The surface this antibody Fv covers is a patch of helices and neighbouring loops on an RNA-binding protein from Bacillota. It mixes aromatic side chains, glycines and charged residues.

Target sequence: MSEKIKLETEFITLGQLLKDEGVIATGGQAKWFLRENSVLVNGSPEDRRGKKLHLGDVVVVGDQTFEIE

Starting design: VH: QVQLVQSGAEVKKPGSSVKVSCKASGGTLSGYGAHWVRQAPGQGLEWMGGIVPLFSAIDYNQRFKGRVTITADESTSTAYMELSSLRSEDTAVYYCARENLNDDNQGGLDYWGQGTLVTVSS VL: DIVMTQTPLSLSVTPGQPASISCRSSQSLLFSDGNNYLHWYLQKPGQSPQLLIYFASNRFSGVPDRFSGSGSGTDFTLKISRVEAEDVGVYYCMQDLELAYTFGQGTKLEIK

The two are predicted to dock like this:
Amino acid sequence: MSEKIKLETEFITLGQLLKDEGVIATGGQAKWFLRENSVLVNGSPEDRRGKKLHLGDVVVVGDQTFEIE
Amino acid sequence: QVQLVQSGAEVKKPGSSVKVSCKASGGTLSGYGAHWVRQAPGQGLEWMGGIVPLFSAIDYNQRFKGRVTITADESTSTAYMELSSLRSEDTAVYYCARENLNDDNQGGLDYWGQGTLVTVSS
Amino acid sequence: DIVMTQTPLSLSVTPGQPASISCRSSQSLLFSDGNNYLHWYLQKPGQSPQLLIYFASNRFSGVPDRFSGSGSGTDFTLKISRVEAEDVGVYYCMQDLELAYTFGQGTKLEIK
Repeated sequence: MSEKIKLETEFITLGQLLKDEGVIATGGQAKWFLRENSVLVNGSPEDRRGKKLHLGDVVVVGDQTFEIE
Repeated sequence: QVQLVQSGAEVKKPGSSVKVSCKASGGTLSGYGAHWVRQAPGQGLEWMGGIVPLFSAIDYNQRFKGRVTITADESTSTAYMELSSLRSEDTAVYYCARENLNDDNQGGLDYWGQGTLVTVSS
Repeated sequence: DIVMTQTPLSLSVTPGQPASISCRSSQSLLFSDGNNYLHWYLQKPGQSPQLLIYFASNRFSGVPDRFSGSGSGTDFTLKISRVEAEDVGVYYCMQDLELAYTFGQGTKLEIK
């Protein structure tokens, strides 16, 4: 599944994306979710909720794909 | 109000293990993180690790080099910490503490157990 | 690991006078959600630590309003506007922005 994410600012953090897209229920859950679950940013594993996502970045969470635009 | 009630004080020999329990009373650990923090006599606080059962997530302070094991039993609202290969410098008060992950408007370790003194001596 | 540094390590205060404790982190604790992941705890003599201030400036339930927190990024301050006898103990700052969680070394508050 692929979903396009419109960027309203210079960037959005990985934790913010996960919460906004309903992957986690609260911001505080992000660091623990990333501990247990594999997340890829542009094909590379990422476990930091503060990772900044910019235009053109691609995030894969399980079988979901998010494209930052 | 939730209370975290810990198991009693222990006296252990070097090389042995200790397992401390932490039971949530008047509330639950569901949707919360359970953390272990120790304090050696006259010293500050040192985070040992934590568990978030919702995600089956566990993390440990690497300073313990695999000697700490943290588990939880959600059916009894109880967290456990086991410290193996005990040394005299492991003599400390061991606290459990709860992290609220259910509410974006709250943070920190909101409730703490009474502490469990573990004494390691030959 | 994020290093947390408190100053002073010891403080002796006349009752009714203000007190101020500083905490500095080795990297910014400000997250993009607008929160500083910095919390303050008090450990009274013979007791467990108790949460005083979360996210740098919010008082936890039941904490008297003479306690206030301020700061952002790497520099944080806990203030007690009028120190009372029950405020005696050791004050700790803590970050939970990243694992492993880390504490400052503590500031012991005494009444003189």

All structures and outcomes here are computed, with each verdict coming from a modelled interface rather than an experiment. The prefixes H: and L: mark the binder's heavy and light chains, unprefixed residues belong to the target, and numbering is sequential along each chain. Each candidate is compared with the reference, the best design so far.

Problem: What does L:Ser32→Thr/L:Leu99→Tyr do to the starting design?

Solution: The pair is predicted to impair binding. In the reference, L:Ser32 hydrogen-bonds to Thr13 and L:Leu99 rests against Trp32. Both replacements add bulk and may crowd these contacts, but the candidate cannot be placed reliably, and this comparison cannot separate their effects.

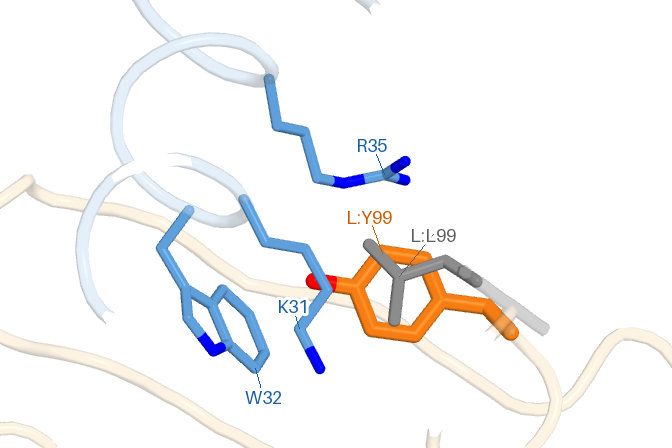
L:Leu99→Tyr, with the old side chain in gray, the new one in orange, and the target's Lys31, Trp32 and Arg35 in blue. Dashes in these pictures mark polar contacts in a single prediction; a bond that most other predictions lack is treated as absent in the text.

Problem: How does L:Phe31→Tyr fare?

Solution: It is predicted to be harmless, and the reference stays. The ring still lies against Arg49, gaining a hydrogen bond to its backbone while losing contact with Gly50. The gain and loss may cancel.

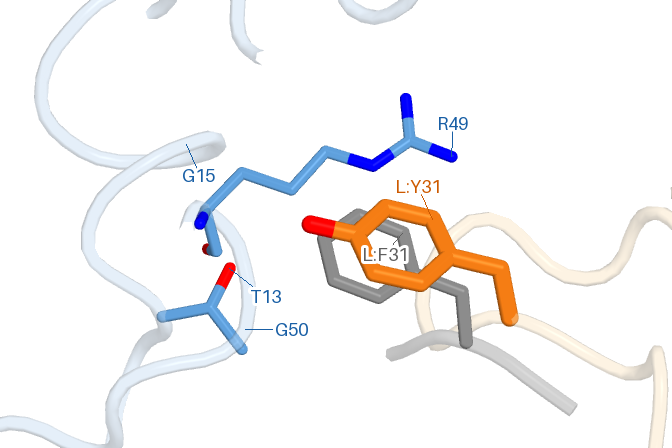
L:Phe31→Tyr beside Thr13, Gly15, Arg49 and Gly50.

Problem: What follows from H:His35→Lys?

Solution: This substitution is expected to hurt. The histidine sits against Trp32, and with lysine no dependable binding geometry emerges. A flexible, charged chain is probably a poor substitute for a compact ring beside this indole.

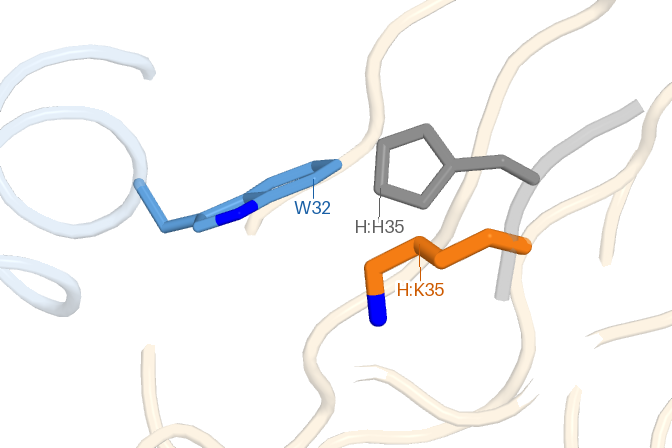
H:His35→Lys next to Trp32.

Problem: What does L:Phe31→Leu do?

Solution: It is predicted to be neutral and is not carried forward. Leucine keeps the Arg49 contact and touches Thr13 instead of Gly50, so a nonaromatic hydrophobic residue seems sufficient in this setting.

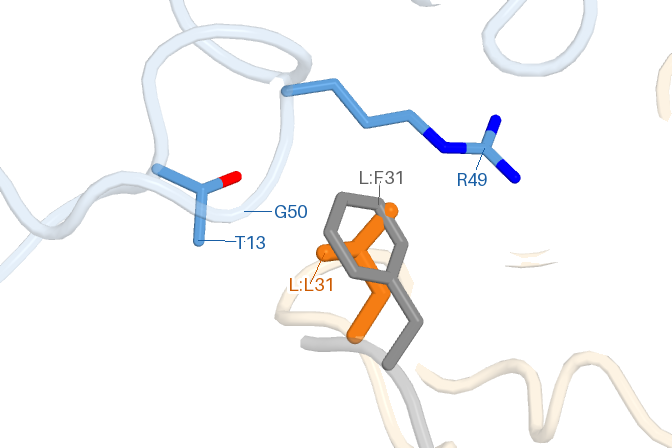
L:Phe31→Leu near Thr13, Arg49 and Gly50.

Problem: How does H:Ala57→Lys/L:Asp96→Trp compare with the reference?

Solution: It is predicted to destabilize the complex. H:Ala57 fits against Trp32 and Glu36, while L:Asp96 hydrogen-bonds to Lys31 through its own backbone. Either larger residue might lack room, though the candidate's uncertain placement leaves the cause open.

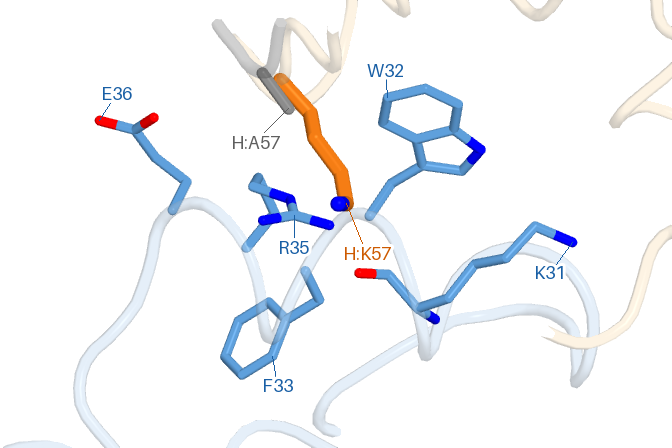
H:Ala57→Lys near Trp32 and Glu36, with the candidate superimposed on the reference's pose.

Problem: What is the effect of L:Tyr37→Trp?

Solution: It is expected to help, and the candidate becomes the reference. Tryptophan keeps the tyrosine's contact with Arg49 and also reaches Gly28. Glycine leaves the helix backbone exposed, which plausibly suits a broad, flat ring.

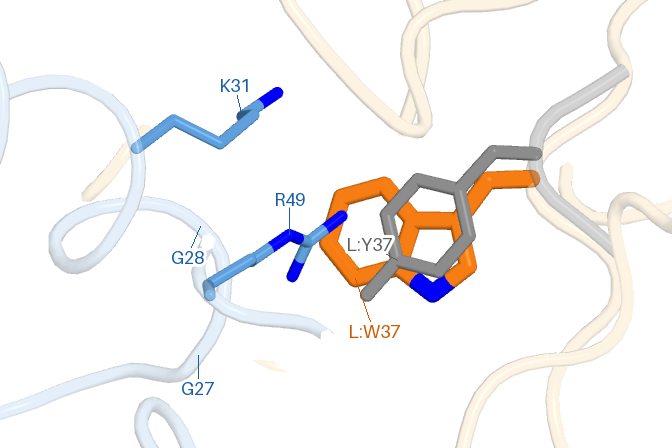
L:Tyr37→Trp near Gly27, Gly28, Lys31 and Arg49.

Problem: What happens with H:Ala57→Leu/L:Ser32→Asn?

Solution: Together they are predicted to be harmful. They replace small residues that fit against Trp32 and Thr13, respectively, including the serine that hydrogen-bonds to Thr13. Crowding is possible at either site, but the modelled complex is too uncertain to show it.

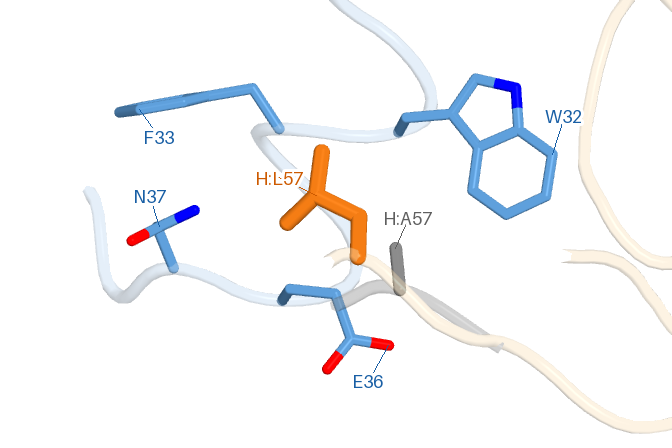
H:Ala57→Leu beside Trp32, Phe33, Glu36 and Asn37.

Problem: How does L:Phe31→Asp/L:Leu99→Glu turn out?

Solution: This candidate is predicted to impair binding. L:Phe31 touches Thr13 and Arg49, whereas aspartate finds no lasting partner. L:Leu99 nestles among Lys31, Trp32 and Arg35, whereas glutamate makes only a backbone hydrogen bond to Lys31. The salt bridge from H:Glu99 to Lys31 also disappears. Added negative charge apparently cannot repay the lost packing, even near basic residues.

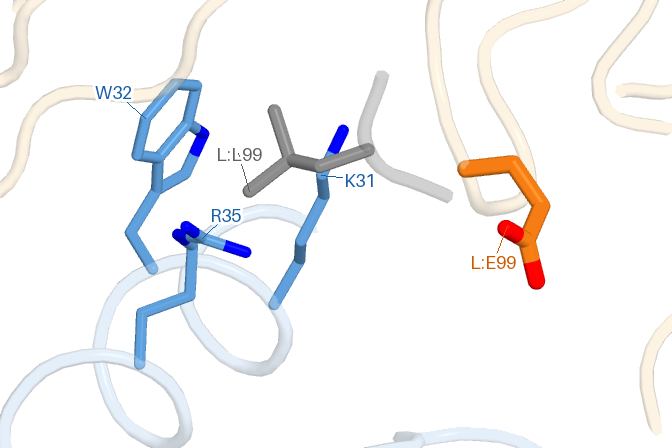
L:Leu99→Glu with Lys31, Trp32 and Arg35.

Problem: What does L:Leu99→Tyr do alone?

Solution: It is expected to hurt badly. Besides packing against Lys31, Trp32 and Arg35, the leucine hydrogen-bonds to Arg35 through its backbone. With tyrosine the binder has no reliable placement, suggesting that the site cannot accommodate a long, rigid ring.

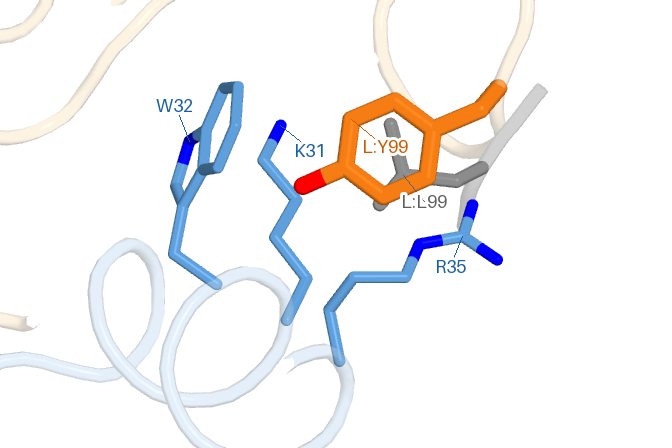
L:Leu99→Tyr among Lys31, Trp32 and Arg35.

Problem: And L:Asp96→Trp alone?

Solution: It is predicted to destabilize the complex severely, and no trustworthy arrangement emerges. The aspartate's bond to Lys31 uses its backbone, so that contact does not directly explain the result. A bulky indole may distort the loop that presents it.

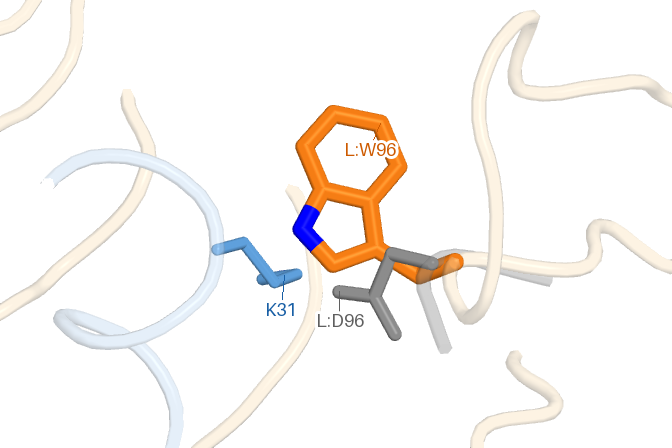
L:Asp96→Trp near Lys31, with the candidate superimposed on the reference's pose.

Problem: What comes of L:Leu97→Tyr?

Solution: It is predicted to improve binding and is carried forward. The backbone hydrogen bond to Arg49 remains, and the ring adds contact with Gly50. Nearby, L:Glu98 now touches Arg48 and hydrogen-bonds to the Arg49 backbone, and L:Phe31 reaches Gly15. This closer fit seems to outweigh the loss of contact between H:Phe55 and Trp32.

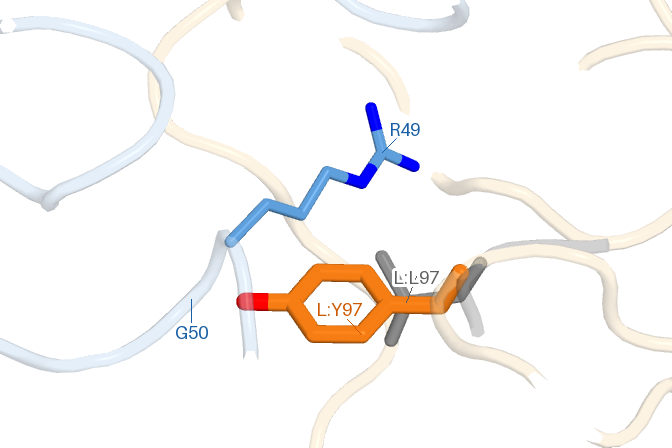
L:Leu97→Tyr beside Arg49 and Gly50.

Problem: How does H:Asp104→Gln fare?

Solution: It is predicted to be very harmful. Aspartate forms a salt bridge with Lys19, touches Thr26 and hydrogen-bonds to the Gly27 backbone. Glutamine keeps the Thr26 contact but loses the Gly27 bond and offers Lys19 only a hydrogen bond. Both negative charge and short reach probably matter.

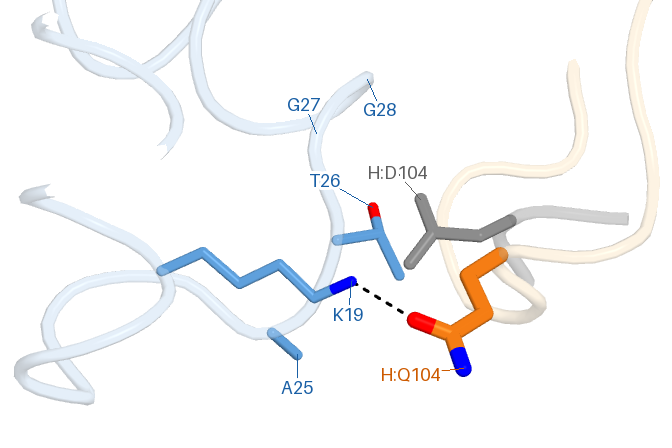
H:Asp104→Gln near Lys19, Thr26 and Gly27.

Problem: What is the effect of L:Glu98→His?

Solution: Histidine here is expected to hurt. Glutamate lies along Arg48 and Arg49 and hydrogen-bonds to the backbone of Arg49 and Gly50. Histidine retains only the Arg48 contact, and L:Tyr97 loses Gly50. A carboxylate likely suits this basic loop and its backbone amides better.

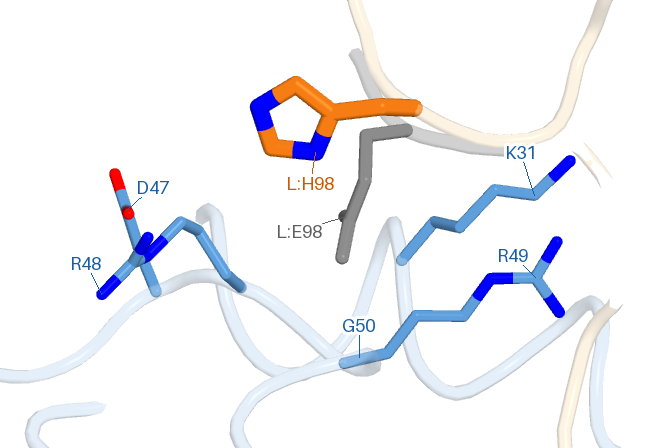
L:Glu98→His alongside Arg48, Arg49 and Gly50.

Problem: What happens on making the reversion L:Trp37→Tyr?

Solution: It is predicted to impair binding, so tryptophan stays. Local contacts do not explain this, since tyrosine still touches Gly28 and Arg49 and adds a hydrogen bond to the Gly28 backbone. A wider shift may be responsible: L:Tyr97 loses Gly50, L:Glu98 loses Arg48 and L:Phe31 trades Thr13 for Gly27, although H:Phe55 regains Trp32.

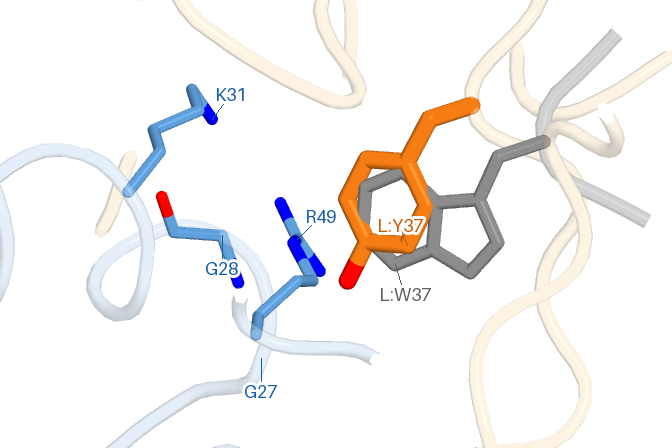
L:Trp37→Tyr near Gly27, Gly28, Lys31 and Arg49.

Problem: How does L:Phe31→Leu/L:Trp37→Tyr compare?

Solution: The pair is predicted to destabilize the complex greatly. Both positions keep only Arg49, giving up Thr13, Gly15 and Gly28 between them, and L:Tyr97 and L:Glu98 lose contacts along Arg48 to Gly50. The setback exceeds that of the reversion alone, suggesting that tolerance for L:Leu31 depends on the surrounding residues.

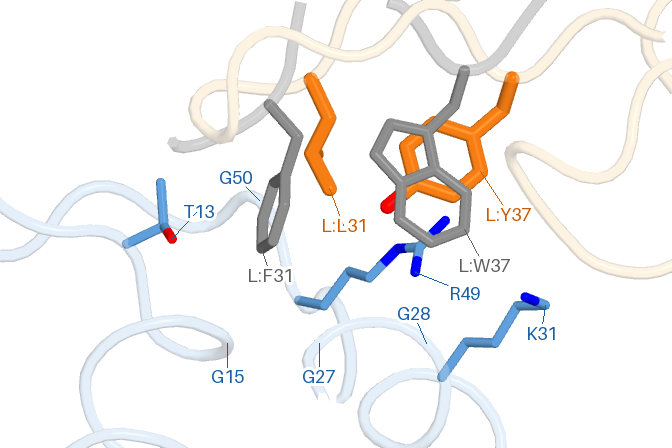
L:Phe31→Leu/L:Trp37→Tyr with Thr13, Gly15, Gly28 and Arg49.

Problem: What does H:Ile51→Arg/H:Ile58→Lys do?

Solution: It is predicted to stabilize the complex, and both substitutions enter the reference. Before and after, these positions only graze the target around Trp32. The benefit may be indirect, through adjustment of their loop, as H:Leu54 now meets Gln29 and H:Phe55 returns to Trp32. Neither substitution can be credited separately.

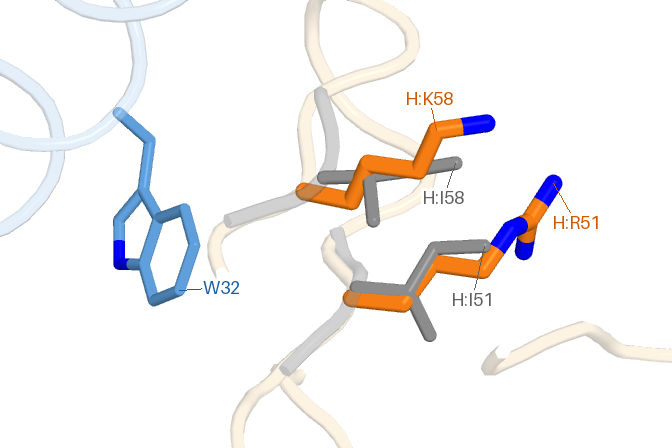
H:Ile51→Arg/H:Ile58→Lys with Trp32.

Problem: What follows from L:Ser32→Val?

Solution: It is expected to hurt. Serine hydrogen-bonds to Thr13 and Gln16. Valine touches both but has no hydroxyl to make those bonds, which probably accounts for the difference.

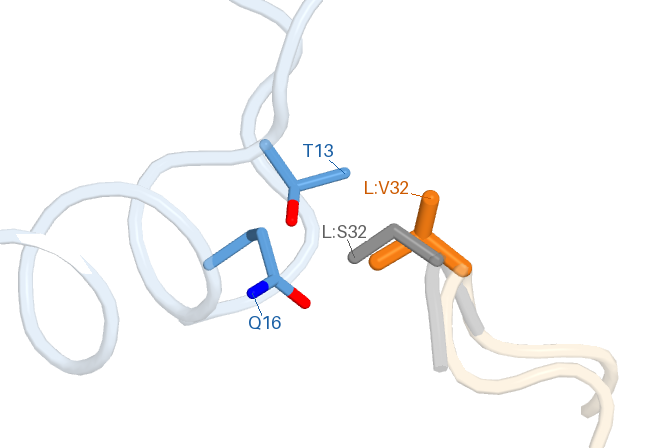
L:Ser32→Val beside Thr13 and Gln16.

The best design carries H:Ile51→Arg/H:Ile58→Lys/L:Tyr37→Trp/L:Leu97→Tyr. Its interface is modelled with confidence, and it is predicted to bind far better than the start.

Final design: VH: QVQLVQSGAEVKKPGSSVKVSCKASGGTLSGYGAHWVRQAPGQGLEWMGGRVPLFSAKDYNQRFKGRVTITADESTSTAYMELSSLRSEDTAVYYCARENLNDDNQGGLDYWGQGTLVTVSS VL: DIVMTQTPLSLSVTPGQPASISCRSSQSLLFSDGNNWLHWYLQKPGQSPQLLIYFASNRFSGVPDRFSGSGSGTDFTLKISRVEAEDVGVYYCMQDYELAYTFGQGTKLEIK

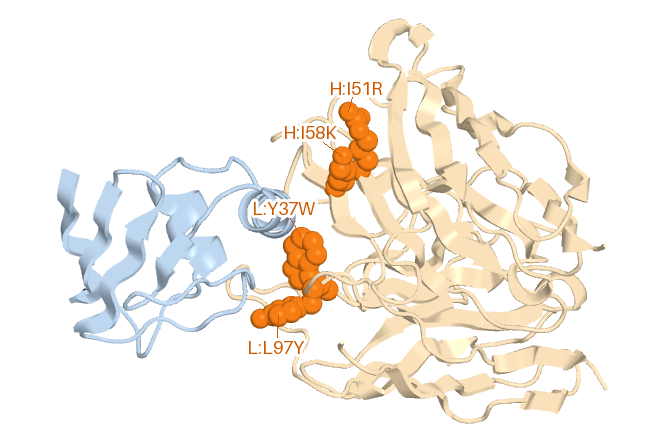
The final complex, with the target in pale blue, the binder in pale orange and side chains that differ from the start as orange spheres.

The predictions favor a binder that surrounds Trp32 with close-fitting side chains: H:His35, H:Val52, H:Phe55, H:Ala57, H:Leu101 and L:Leu99. Around this core, acids meet basic residues, with H:Asp104 at Lys19, H:Glu99 at Lys31 and H:Asp59 at Arg35, though only the first is tested directly. They also favor aromatic rings at L:31, L:37 and L:97 near the target's glycines and Arg49, glutamate at L:98 for the loop backbone, and serine at L:32 for Thr13 and Gln16. H:Arg51 and H:Lys58 are favored as a pair at the edge. The predictions argue against tryptophan at L:96, tyrosine at L:99, lysine at H:35, removing the charge at H:104, and trading the hydrophobic pair at L:31 and L:99 for acids.